# Side-chain swaps in a minibinder for 3-ketoacyl-ACP reductase

A tryptophan, its broad indole ring carried on a loop, is the landmark of this site on 3-ketoacyl-ACP reductase from Acuticoccus. Nearby lie hydrophobic side chains, a strand and several charged residues. The binder is a 73-residue minibinder that meets this target with its second and third helices and the loop between them.

Target sequence: MRRTALITGGSSGIGAAIARRFGYDGIRVLVHYRGGEQAAAGVVSDIEAAGGEAFAVEANVADSRAAPDLFDLAEARFGSVDILVNCAGILQEAPLAEVSDEMFEMVLAVNLYGSFHTMREAARRMKQGGRIVNVSSSELSLNMPGYSSYNATKGAVEAITRVLAKELGPKGITVNAVAVAPGSAECDSHVDRRGGILWRGSNDRAYRHCYPADDIVGLVKFLASEKAGWIHGQILRAHEAVT

Starting binder sequence: MREFESEEEVLEFFRENAELALEVDDPEEVRELLEEVLQVAAAQEGGGAGVEFEPQSLEDLKEMARRFLEQVQ

All structures and outcomes are computed, not measured: each swap is judged by how a structure prediction model scores the interface. Every candidate is made from the running best, initially the starting design, and compared with it. Swaps always refer to binder residues.

## 1. S57N

What happens when a loop serine becomes asparagine?

Predicted affinity decreases, and the swap is dropped. Binder S57 has no steady contact with the target, yet with N57 the model cannot place the binder confidently. The contacts do not explain this, though the serine may help shape the binder's own loop.

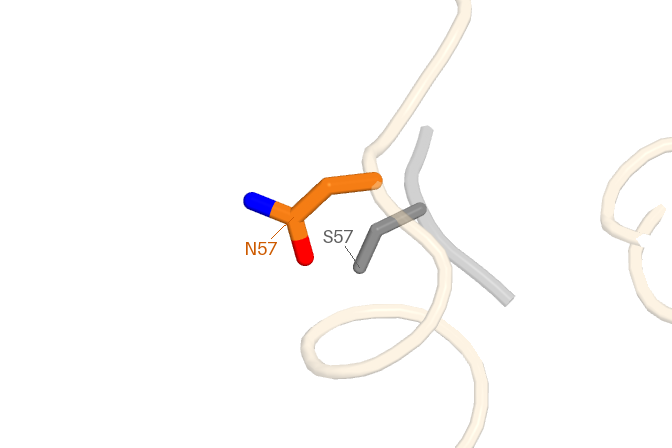
S57N, with the old side chain in gray and the new in orange; target residues, blue in the close-ups, are too distant to appear here. Throughout, dashed lines are the polar contacts of just the one model drawn; the text follows the consensus of the predictions, so the two can differ.

## 2. L34K

Can lysine stand in for this leucine in helix 2?

The candidate is far inferior by the score, so leucine stays. Binder L34 only grazes target W230, but the lysine version has no reliable bound arrangement. So light a contact hardly accounts for the loss. A charge here may disturb the binder's own packing or sit poorly beside the hydrophobic patch.

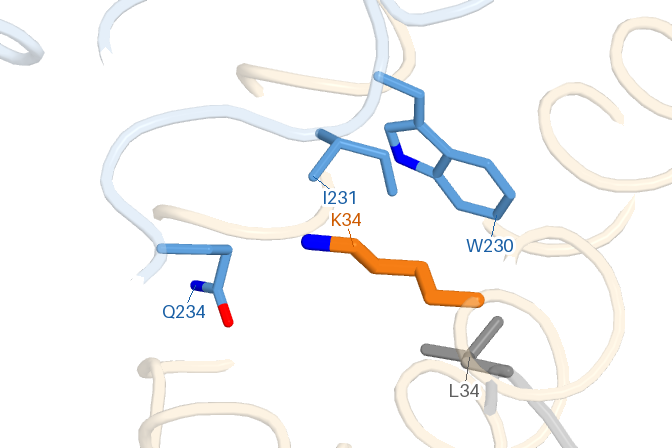
L34K beside target W230, I231 and Q234.

## 3. L38D

How does aspartate fare one turn further along helix 2?

Predicted affinity falls sharply, and the candidate is discarded. Binder L38 nestles among target L219, F222, I231 and L236, whereas D38 leaves the binding mode uncertain. Burying a carboxylate among these nonpolar groups would probably strip away its water with no compensating partner.

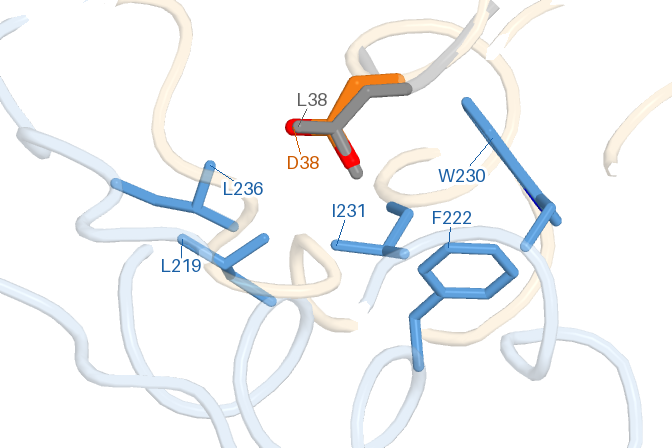
L38D laid onto the earlier design's pose, with target L219, F222, I231 and L236.

## 4. E54N

What follows from trading a loop glutamate for neutral asparagine?

By the score, the result is inferior and is not kept. Binder E54 forms salt bridges with target R162 and R237 and rests against I235. N54 retains only the I235 contact. Other contacts shift too, but losing the charge pairing with both arginines is the likeliest cost.

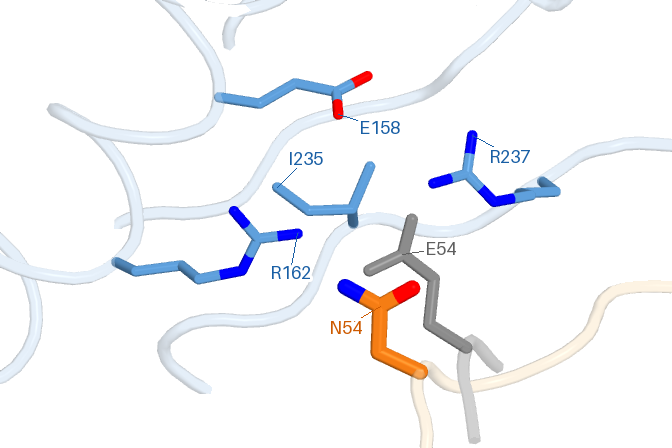
E54N with target E158, R162, I235 and R237.

## 5. E45M

Does methionine suit the place of this helix 2 glutamate?

The swap lowers predicted affinity, so glutamate remains. Binder E45 lies against target G218, K221 and F222, forms salt bridges with R21 and K221, and makes a backbone hydrogen bond to R21. M45 preserves the packing but none of those polar links. They appear to be worth more than relief from the like charge of nearby target D25.

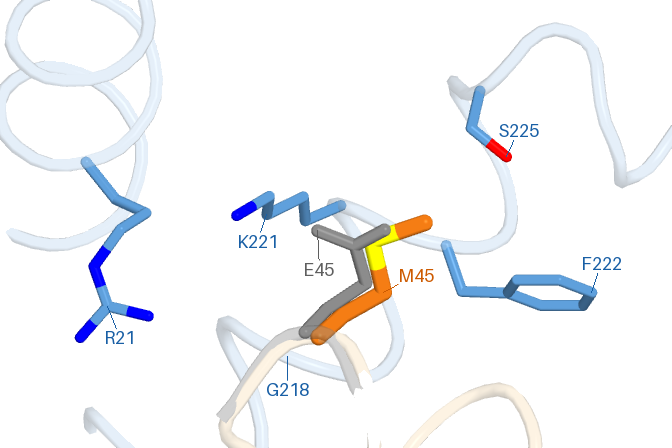
E45M near target R21, G218, K221 and F222.

## 6. L38E

What does glutamate, longer than aspartate, do at binder position 38?

It proves far inferior by the score and is set aside. The leucine's fit against target L219, F222, I231 and L236 gives way to a complex the model cannot settle on. An extra methylene apparently does not relieve the problem of putting charge into a nonpolar patch.

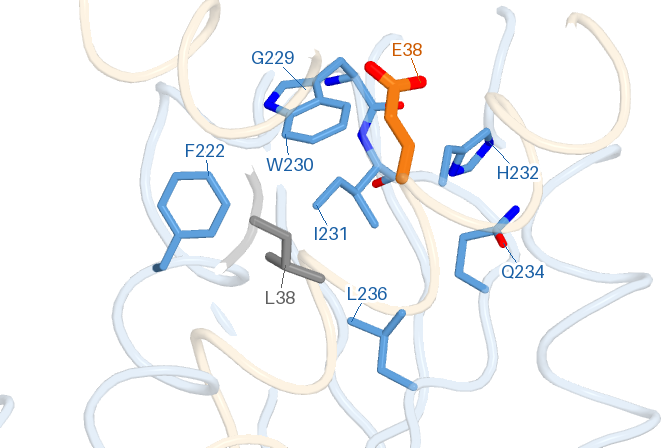
L38E superimposed on the earlier design's pose, with target F222, W230, I231 and L236 among the residues drawn.

## 7. G48F

What is the effect of replacing a loop glycine with phenylalanine?

Predicted affinity goes down, and glycine is retained. Binder G48 makes a backbone hydrogen bond to target D215. F48 exchanges it for packing against target Y211, D215, A238 and H239, while binder A49 loses touch with D215. The added surface seems not to repay the lost bond, which may depend on glycine's backbone freedom.

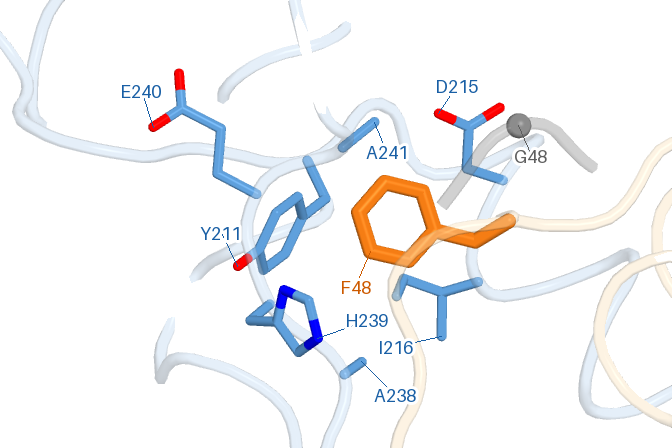
G48F among target Y211, D215, A238 and H239.

## 8. L38N

Is uncharged asparagine an option at binder position 38?

A large decrease in predicted affinity leaves the starting design as the running best. Where leucine sits in the target's hydrophobic cluster, asparagine yields no dependable placement. Since aspartate, glutamate and asparagine all fare badly, charge alone is unlikely to be the cause. All three replace a nonpolar side chain with a polar one.

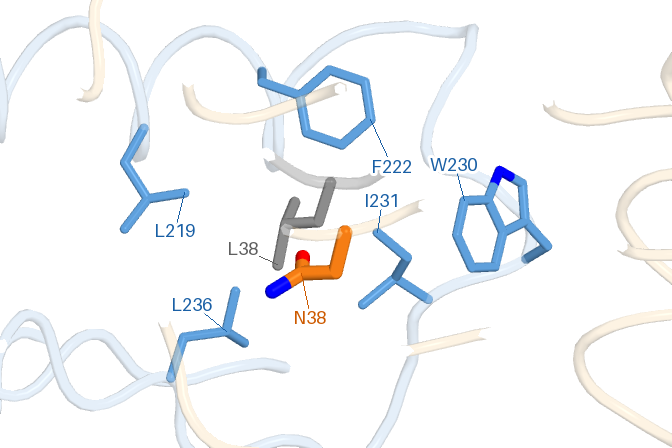
L38N facing target L219, F222, W230, I231 and L236.

## 9. A49K

How does the design respond when a loop alanine becomes lysine?

Predicted affinity increases greatly, and this candidate becomes the running best. Binder A49 simply touches target D215. K49 makes a backbone hydrogen bond to it, and neighboring binder G48 gains a backbone-to-backbone bond with the same residue. Meanwhile, binder A42 shifts from target L219 to F222, binder L38 also leaves L219, and binder G50 loses its backbone bond with target H239.

Lysine beside aspartate suggests a salt bridge, but none is modelled. The gain more plausibly comes from the loop settling against D215, perhaps encouraged by general charge attraction.

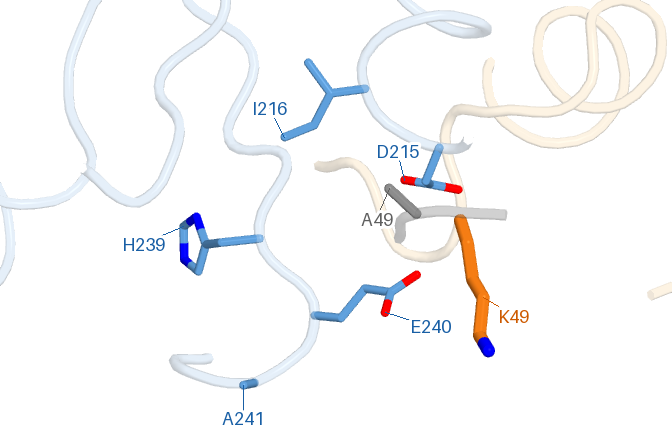
A49K with target D215, I216, H239 and E240.

## 10. G48Y

With binder K49 in place, can tyrosine replace the adjacent glycine?

The score rates this candidate far inferior, and it is dropped. Binder Y48 leans on target D215 without the glycine's backbone hydrogen bonds, and binder K49 loses its bond to D215 as well. As with phenylalanine, a bulky ring seems to keep the loop from its hydrogen-bonding shape.

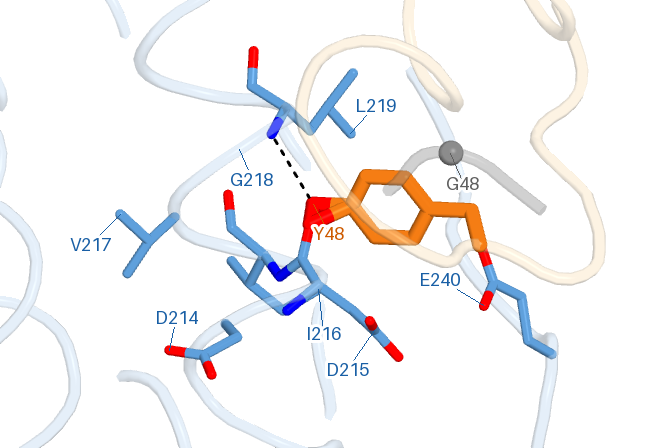
G48Y, with the old binder laid onto the new pose, near target D214, D215, I216 and L219.

## 11. R67K

What comes of exchanging arginine for lysine in helix 3?

The candidate is superior by the score, so the running best now carries A49K and R67K. Binder R67 contacts target W230 and H232 and hydrogen-bonds to the backbone of G229. K67 keeps only the W230 contact, and binder Q71 loses its bonds to the target backbone at G229 and W230. These losses do not explain the improvement, though the slimmer lysine may fit more easily beside the indole.

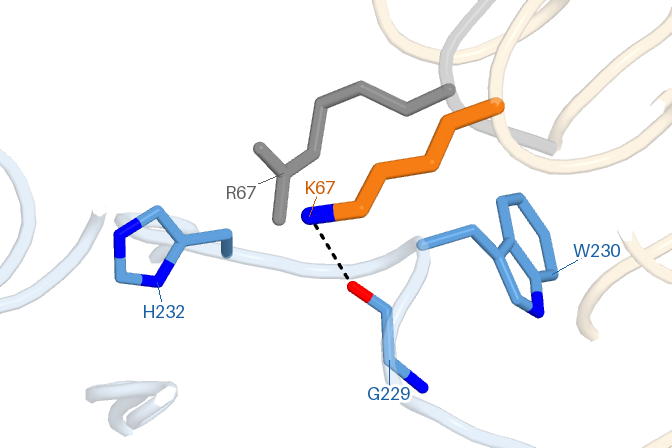
R67K next to target G229, W230 and H232.

## 12. G48Y

Does the loop tyrosine behave differently now that the binder has K67?

Predicted affinity again drops steeply, and glycine stays. Binder Y48 scarcely reaches target D215, and the hydrogen bonds to it from binder positions 48 and 49 disappear. Binder E45 also loses its salt bridge with target R21. The change in helix 3 apparently does nothing to make room for a ring in the loop.

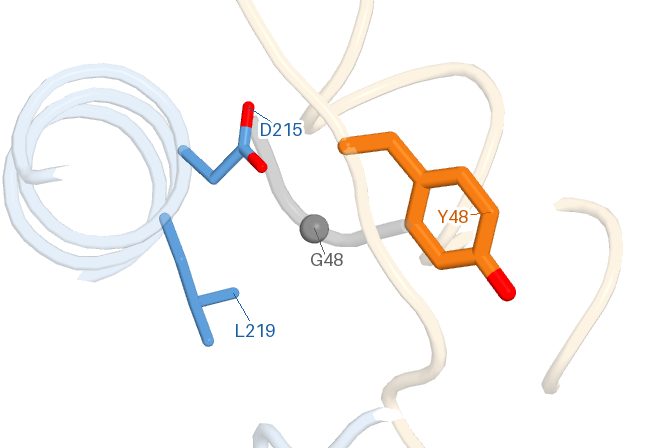
G48Y with target D215 and L219.

## 13. E54D

What if binder position 54 keeps its charge but is shortened by one methylene?

This swap is far inferior by the score and is not carried forward. Binder E54 bridges target R162 and R237 despite the like charge of target E158 nearby, while D54 gives no trustworthy docked structure. Together with E54N, this suggests that reach matters, since both shorter side chains lose out. Aspartate may also bring a charge it cannot pair well, although the two swaps are made in different backgrounds.

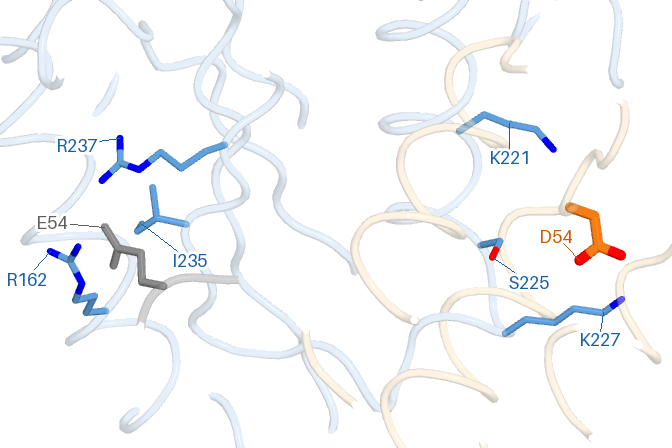
E54D placed on the earlier design's pose, with target R162, I235 and R237 among the residues shown.

## 14. K49I

How does isoleucine compare with lysine at binder position 49?

It brings a large decrease in predicted affinity, so lysine is kept. Binder I49 touches target Y211, D215, I216, L219 and A238 but lacks the lysine's backbone bond to D215. Binder A42 returns to target L219 and binder G50 to target H239, while binder E45 loses its salt bridge with target R21. Like alanine, this nonpolar residue seems to favor the earlier loop arrangement, and wider packing does not compensate.

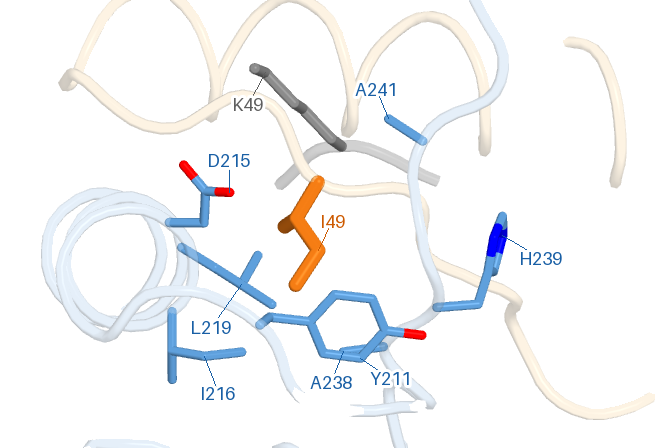
K49I amid target Y211, D215, I216, L219 and A238.

## 15. A42V

What happens when this helix 2 alanine grows into valine?

The candidate is far inferior by the score, leaving the running best unchanged. Binder A42 touches target F222, and V42 reaches L219 too. Binder G50 regains its bond with target H239, but binder E45 loses both its hydrogen bond and its salt bridge to target R21. The branched side chain may nudge the helix out of position, and valine is also less suited to helices than alanine.

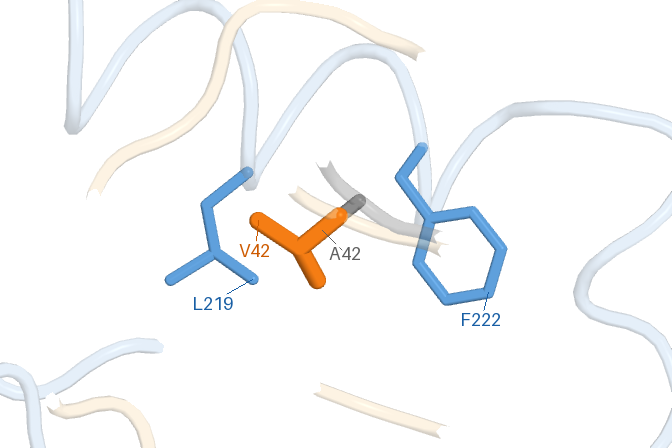
A42V against target L219 and F222.

## What this target wants from a binder

The overall best design carries A49K and R67K. It is far superior to the start by the score, and its interface is predicted with confidence.

Final binder sequence: MREFESEEEVLEFFRENAELALEVDDPEEVRELLEEVLQVAAAQEGGGKGVEFEPQSLEDLKEMARKFLEQVQ

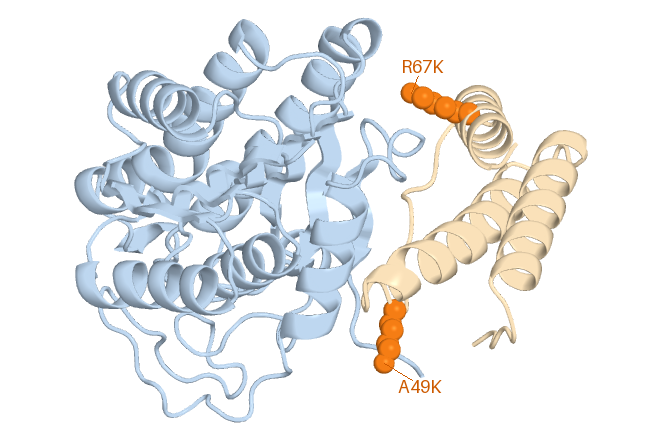
The final complex, with the target in pale blue, the binder in pale orange and the side chains changed by A49K and R67K as orange spheres.

The predictions favor a nonpolar face on helix 2, with binder L38 against target F222, I231 and L236 and a small alanine at binder position 42. Target W230 is surrounded by binder V37, F53, M64, K67 and F68. Of these, only position 67 is tested, and lysine is preferred there to arginine.

Around this core, they favor glutamate's length and charge: binder E45 for target R21 and K221, and binder E54 for target R162 and R237. In the binder's loop, glycine at 48 and lysine at 49 support backbone hydrogen bonds to target D215.

The predictions argue against polar residues at binder position 38, aromatic rings at 48, isoleucine at 49, valine at 42, methionine at 45 and shorter side chains at 54. They also favor keeping binder L34 and S57, despite little or no target contact. In these candidates, extra packing never raises predicted affinity when it costs the polar links to target D215 or R21.